# Side-chain swaps in a minibinder against a PLAT domain-containing protein

The target is a PLAT domain-containing protein.

Target sequence: MPGITKYSLTVTALGALLLSGAVSAPAAHAEAARAESGSFLVRNDGGYVATFDVAYDLDGRRTTEKSGNFTLGVTKELEVPAGATNIDLKVEEYWLPALKTTIFTKHFESPVTECYSIWGTTLAPAYRQISC

Starting binder: DEALRRAVFDFFYEFLLEMMREDNANDGGDGRVSEAEEERRIRAVARSLLADFERHPVEYVRKILSLL

Computed backbone of the complex, before any changes:
């Protein structure tokens, strides 16, 4: 049954030693005037493939938006809708198709707009906040 | 050993292609990037992975094993 992508539980085989080792409260007018959307932008300046996701609560539901995979030189951006709360950003890099490590995470109570560069190498990834 | 280096590079290159192929299938990729530019970027990443492996092979393998 196809449907959802299979999550690749794959294994990279043989580990490879071969050598060759992740609330809408409210008041209509005042809340609308204060409630702004936000976004997260991530520029991949590192020697790896990256992905990030943003999870948030809105209208009683938790949603996760995903950037998809992106390589060196690519920038991806995800928007956070106005009124979202409990917002979690997680930025990861890939070692192998099914093996990721986390570069960094952030948590916010309401939408913000922040831009980041991720850089370094797979063994030593790093991030910094940059101007939007 | 040049044959080993080449094999390791090819391994990284092929896995990167597979990952990007999955991304393109799910979202159509970036859309703004030509196939040739995507290939250049993937090759640059494969070289970076190979360089990490060559400089710190034990650390690289140890890290992968810790993620399994």
């Amino acid at each position: 049954m196809p449907g959802i992508t299979k999550y690749s539980l794959t294994v990279t085989a043989l580990g490879a030693l071969l050598l060759s080792g992740a609330v809408s409260a409210p008041a209509a007018h005042a809340e609308a005037a204060r409630a702004e959307s936000g976004s997260f932008l991530v520029r991949n300046d590192g020697g790896y493939v990256a992905t990030f996701d943003v999870a948030y609560d809105l209208d009683g539901r938790r949603t996760t938006e995903k950037s998809g995979n992106f390589t060196l030189g690519v920038t991806k951006e995800l928007e956070v809708p106005a009124g979202a709360t409990n917002i979690d950003l997680k930025v990861e890099e890939y070692w192998l198709p099914a093996l990721k490590t986390t570069i960094f995470t952030k948590h916010f109570e309401s939408p913000v707009t922040e831009c980041y560069s991720i850089w370094g190498t797979t063994l030593a990834p790093a991030y910094r906040q940059i101007s939007c | 050993d040049e044959a080993l280096r080449r094999a390791v590079f090819d391994f990284f290159y092929e896995f990167l292609l597979e990952m990007m192929r999955e991304d393109n299938a799910n979202d159509g990729g970036d859309g703004r990037v030509s196939e040739a530019e995507e290939e250049r970027r993937i090759r640059a990443v494969a070289r970076s992975l190979l360089a990490d492996f060559e400089r710190h092979p034990v650390e690289y393998v140890r890290k992968i094993l810790s993620l399994l």

Every structure and outcome here is computed, so each verdict rests on a predicted interface and not on an assay.

## Mutant 1

Is p.Tyr60Phe a swap I'd regret ordering? No, predicted binding improves greatly, and this mutant becomes the incumbent, the design that is built on and compared against until another beats it. On the binder's third helix, either ring lies against target Trp95 and Leu123. The swap removes only a hydroxyl, which suggests that this greasy patch is a poor home for a polar group.

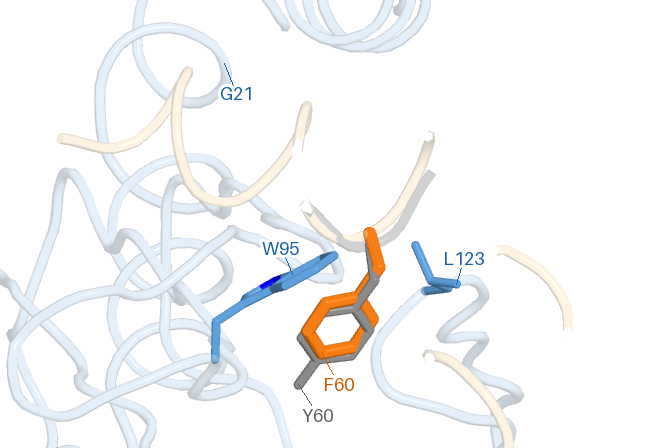
The p.Tyr60Phe swap, with the old side chain in gray, the new one in orange, and target Gly21, Trp95 and Leu123 in blue. Each close-up shows one of several predicted models, with close polar atoms joined by dashes; the text goes by what most predictions agree on, which may be fewer bonds.

## Mutant 2

True or false: p.Leu49Ala would boost affinity for the target? False; predicted affinity falls sharply. Leu49, on the binder's second helix, rests on target Thr122, whereas alanine makes no lasting contact. The shorter side chain probably leaves a gap, and Leu49 stays.

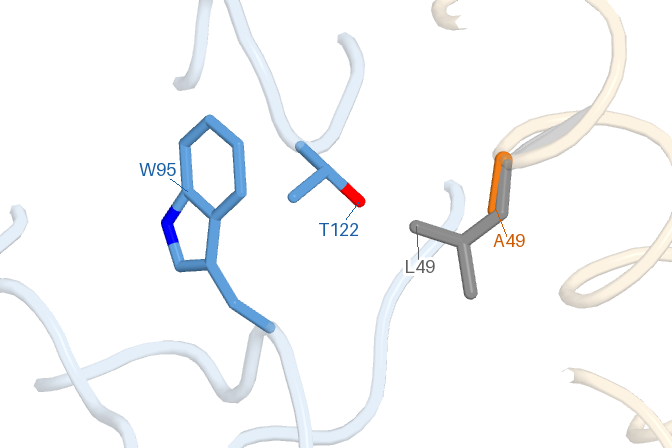
The p.Leu49Ala swap beside target Trp95 and Thr122.

## Mutant 3

Does p.Val45Met hurt binding? Yes, modelled binding weakens, so Val45 stays. On the second helix, methionine keeps valine's contacts with target Gly47 and Tyr48 and also reaches Thr71 and Leu72. Meanwhile, binder Met20 leaves target Val49 and Asn69, and binder Asp23 loses its hydrogen bond to that asparagine's backbone. The longer side chain may nudge the first helix out of place.

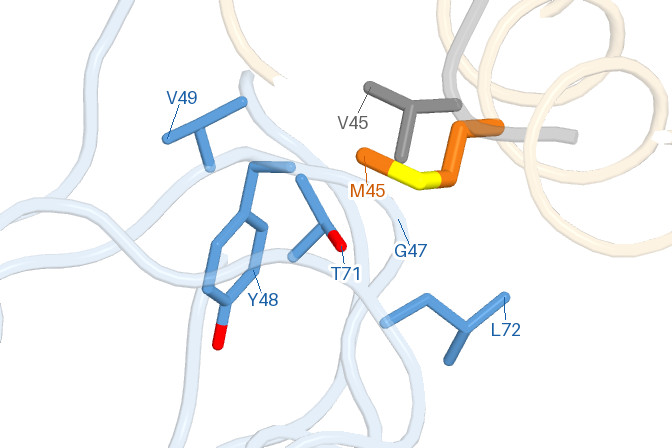
The p.Val45Met swap among target Gly47, Tyr48, Thr71 and Leu72.

## Mutant 4

Would I regret ordering p.Leu16Tyr/p.Asp23Asn/p.Glu59Met? Probably; predicted binding gets worse, and the incumbent stands. Leu16, on the binder's first helix, only grazes target Val49, while tyrosine lies against Val49 and Tyr94 and hydrogen-bonds to the backbone of Tyr94 and Trp95. Binder Asn23 and Met59 keep the old contacts with target Asn69 and Leu123, respectively. These contacts do not explain the decline.

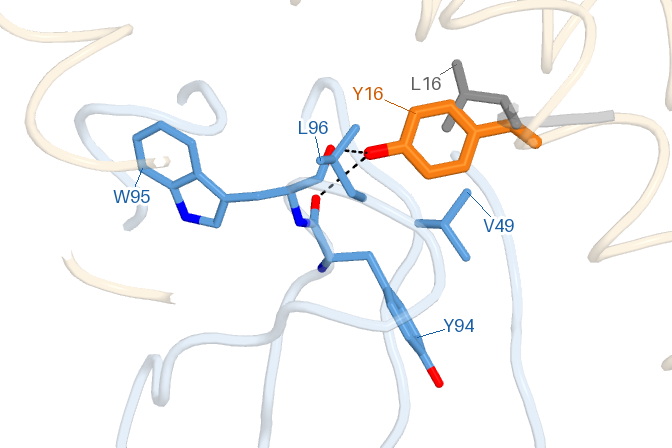
The p.Leu16Tyr swap near target Val49, Tyr94 and Trp95.

## Mutant 5

True or false: p.Phe15Trp would raise affinity? False; computed affinity stays about level, and the swap is not kept. From the first helix, binder Phe15 touches target Trp95, Leu96 and Pro97. Tryptophan adds target Tyr94, but the larger ring brings no evident benefit.

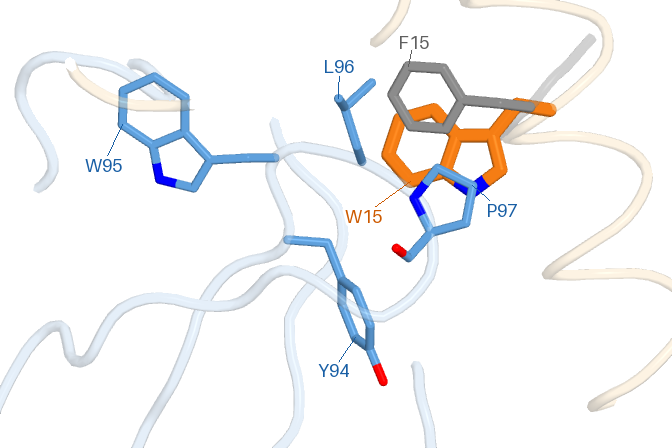
The p.Phe15Trp swap with target Tyr94, Trp95, Leu96 and Pro97.

## Mutant 6

Does p.Phe60Lys hurt binding? Yes, it is predicted to hurt badly, so Phe60 remains. The phenyl ring sits against target Trp95 and Leu123, but the lysine mutant cannot be placed reliably, leaving its contacts unknown. The cost of burying a charge in a nonpolar patch is a likely cause.

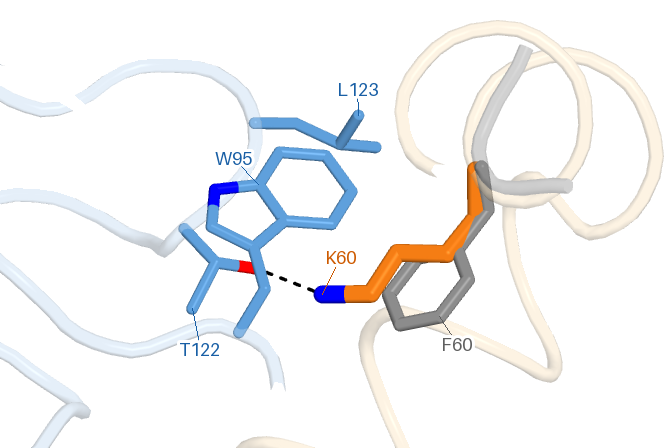
The p.Phe60Lys swap with target Trp95, Thr122 and Leu123.

## Mutant 7

Is p.Phe15Leu an order I'd regret? No, predicted binding improves, making this the incumbent. Leucine keeps target Pro97 but gives up Trp95 and Leu96. Elsewhere, binder Met19 gains target Pro97, binder Ile64 gains target Leu99, and binder Arg41 loses target Thr71. The hydrogen bond from binder Asp23 moves from the backbone of target Asn69 to its side chain. A smaller residue may let its neighbors settle more comfortably.

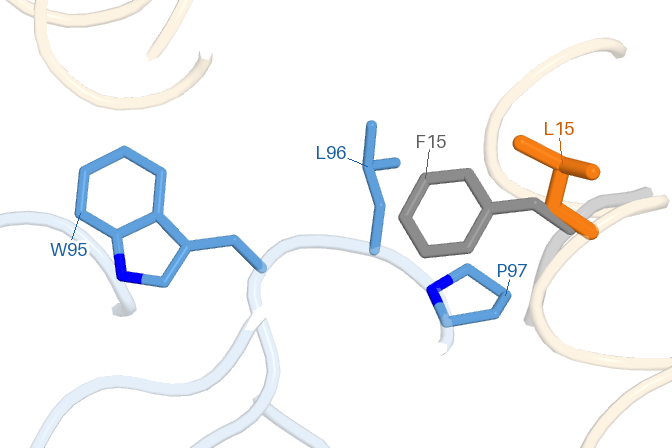
The p.Phe15Leu swap beside target Trp95, Leu96 and Pro97.

## Mutant 8

True or false: p.Asp23Glu would strengthen binding? False; predicted affinity hardly moves, and the incumbent holds. On the first helix, glutamate keeps the hydrogen bond to target Asn69, adds one to its backbone and reaches Gly68. Binder Ser48, however, loses its hydrogen bond to the backbone of target Gly47, so gains and losses may cancel.

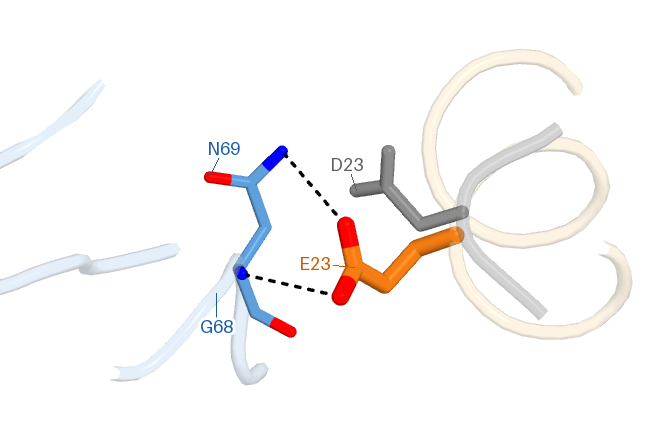
The p.Asp23Glu swap beside target Gly68 and Asn69.

## Mutant 9

Does p.Arg41Leu/p.Phe60Pro/p.Leu67Ile harm binding? Yes, computed binding is far weaker, and none of the swaps is kept. In the incumbent, Arg41 meets target Gly73, Phe60 meets target Trp95 and Leu123, and Leu67 meets target Trp95, Leu99 and Thr101. The mutant yields no trustworthy bound arrangement. Proline could disrupt the third helix, though its effect cannot be separated from the others.

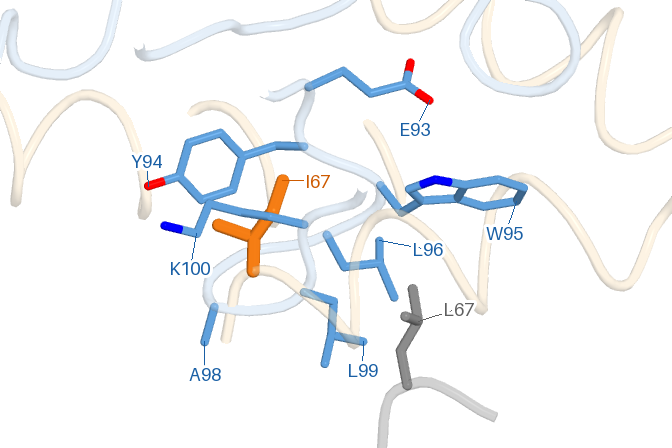
The p.Leu67Ile swap, laid onto the earlier design's pose, near target Trp95, Leu96 and Leu99.

## Mutant 10

Would I be sorry to order p.Asp23Glu/p.Glu38Leu/p.Glu59Arg? No, modelled binding improves, and all three swaps enter the incumbent. Binder Glu23 again adds target Gly68 and the Asn69 backbone. On the second helix, Leu38 brushes target Thr71, where glutamate had no stable partner. On the third, Arg59 takes over the contact with target Leu123.

Elsewhere, binder Leu16 gains target Leu96, while binder Phe60 loses target Leu123. Since p.Asp23Glu alone makes little difference, the gain probably needs at least one of the other swaps, each of which removes a negative charge.

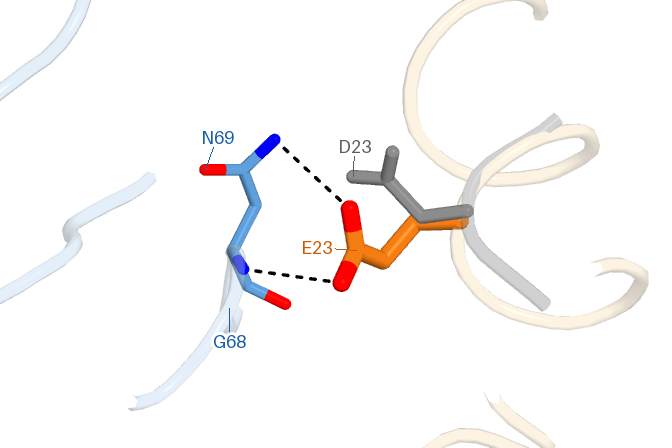
The p.Asp23Glu swap in this mutant, with target Gly68 and Asn69.

## Mutant 11

True or false: p.Met19Val/p.Phe60Ile/p.Leu67Val would boost affinity? False; predicted affinity drops steeply, and the incumbent stays. Binder Val19 trades target Val49 for Asn69, Ile60 touches target Leu123 instead of Trp95, and Val67 keeps target Leu99 but loses Trp95 and Thr101. Uncovering target Trp95 plausibly matters, but no single swap can be blamed.

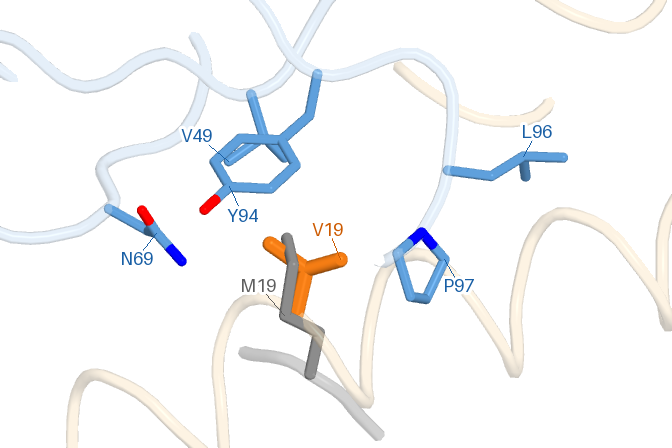
The p.Met19Val swap among target Val49, Asn69, Tyr94 and Pro97.

## Mutant 12

Does p.Leu15Arg/p.Ile42Tyr/p.Leu67Asp hurt binding? Yes, the predicted loss is large, so the mutant is set aside. Binder Arg15 adds target Leu96 to Pro97, and binder Tyr42 presses on target Val49 and Thr71, which isoleucine only skims. Binder Asp67 retains just target Leu99, losing Trp95 and Thr101. Placing charges against this nonpolar surface may outweigh the added packing.

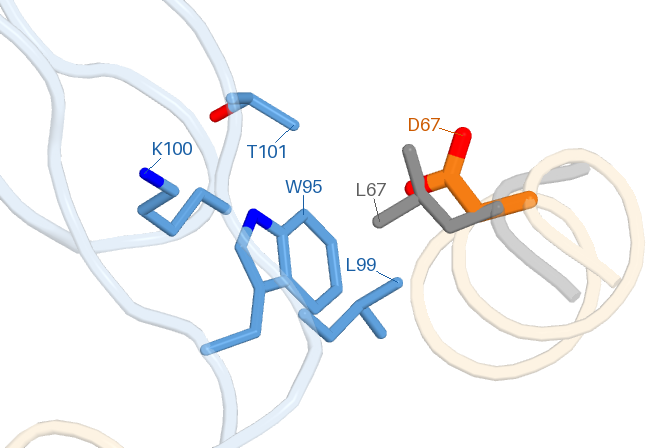
The p.Leu67Asp swap near target Trp95, Leu99 and Thr101.

## Mutant 13

Is p.Arg41Lys something I'd regret ordering? Not really; predicted binding is essentially unchanged, and Arg41 stays. On the second helix, lysine preserves the contact with target Thr71, reaches Leu72 and hydrogen-bonds to its backbone. Either long, positive side chain seems acceptable here.

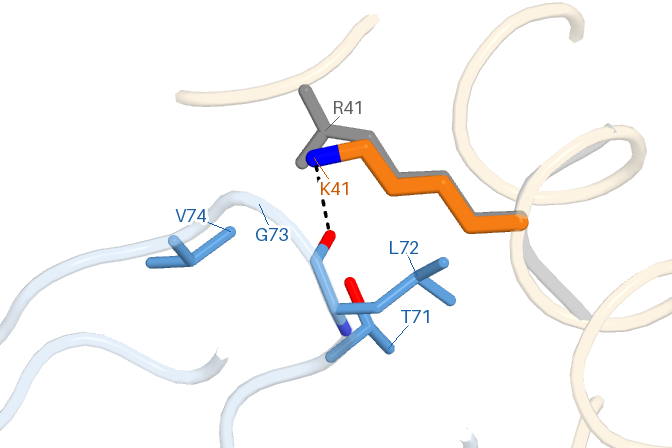
The p.Arg41Lys swap alongside target Thr71, Leu72, Gly73 and Val74.

## Mutant 14

True or false: p.Leu38Val/p.Arg59Asn/p.Leu67Val would increase affinity? False; computed affinity is much lower, and the incumbent is retained. All three side chains get shorter. Binder Val38 loses the faint touch on target Thr71, Asn59 scarcely reaches target Leu123, and Val67 again misses target Trp95 and Thr101. Lost reach is a reasonable explanation, though each swap's share is unknown.

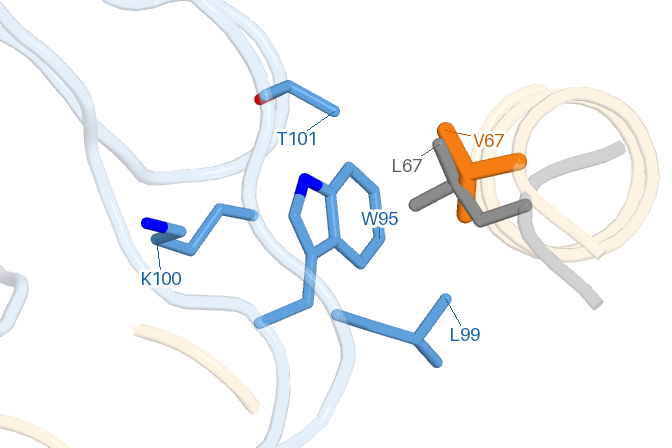
The p.Leu67Val swap near target Trp95, Leu99 and Thr101.

## Mutant 15

Does p.Phe60Thr weaken binding? Yes, in the prediction it does, so Phe60 is kept. Both residues contact target Trp95, but small, polar threonine probably covers its indole ring less well than phenylalanine does.

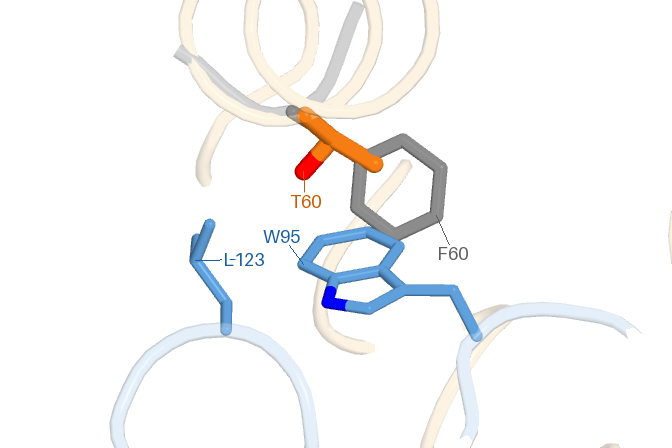
The p.Phe60Thr swap beside target Trp95 and Leu123.

## Mutant 16

Would I regret an order for p.Val45Gln? Probably; predicted binding gets far worse, and Val45 remains. Glutamine still touches target Gly47 and Tyr48 and adds hydrogen bonds to the backbone of Val49 and Tyr94. Further along the helix, however, binder Ser48 leaves target Gly47, and binder Asp52 loses its hydrogen bonds to the backbone of target Thr122 and Leu123. As with methionine, extra length here appears to disturb contacts elsewhere.

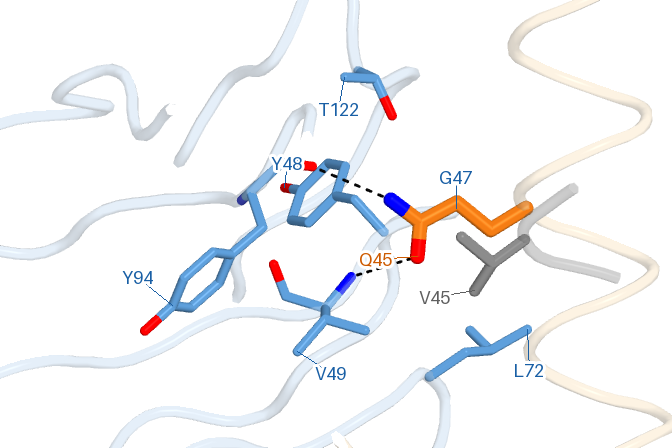
The p.Val45Gln swap among target Gly47, Tyr48, Val49 and Tyr94.

## Mutant 17

True or false: p.Met19His/p.Val45Ile/p.Asp52Glu would improve affinity? False; modelled affinity falls a long way, and the incumbent stands. Binder His19 keeps target Pro97 and hydrogen-bonds to Asn69, but loses Val49 and Tyr94. Binder Ile45 adds target Thr71, while binder Glu52 keeps aspartate's hydrogen bonds and also leans on target Thr122. Binder Glu23 loses target Gly68 and the Asn69 backbone. Lost methionine packing or crowding by the other two swaps could be responsible.

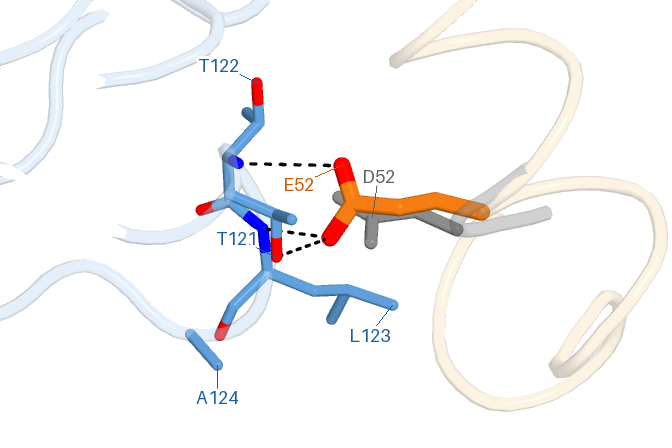
The p.Asp52Glu swap beside target Thr121, Thr122 and Leu123.

## What does this target want from a binder?

The best design overall is mutant 10, which is predicted to bind far better than the start and carries p.Phe15Leu/p.Asp23Glu/p.Glu38Leu/p.Glu59Arg/p.Tyr60Phe.

Final binder: DEALRRAVFDFFYELLLEMMREENANDGGDGRVSEAELERRIRAVARSLLADFERHPVRFVRKILSLL

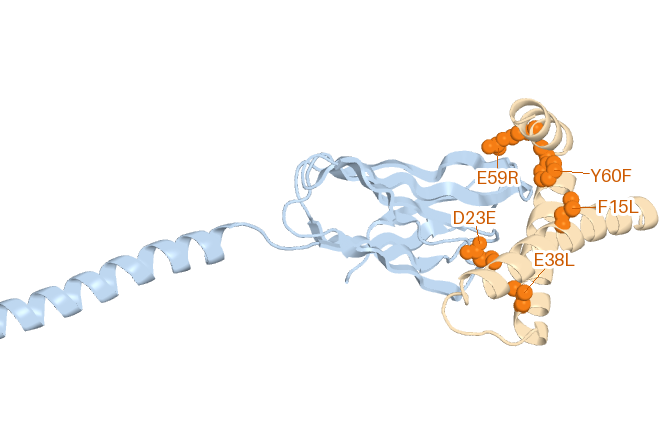
The final complex, with the target in pale blue, the binder in pale orange, and side chains that differ from the start as orange spheres.

The predictions favor nonpolar cover for the target's stretch from Tyr94 to Leu99. On the binder, that means phenylalanine at 60 and leucine rather than an aromatic ring at 15. Met19 and Leu67 also appear to carry this patch, though they are changed only alongside other swaps.

Against the target's loops, the favored binder has a compact valine at 45 and a leucine at 49 that reaches target Thr122. Binder Asp52 hydrogen-bonds along target Thr121 to Leu123, and either acidic residue at 23 can pair with target Asn69. Binder position 41 accepts arginine or lysine, while Leu38 and Arg59 are supported only as a set with Glu23.

The predictions argue against polar or charged side chains at binder position 60, long ones at 45 and alanine at 49, and more tentatively against shortening Leu67. They also caution against chasing extra contacts, since a side chain that reaches more of the target can cost its neighbors their fit.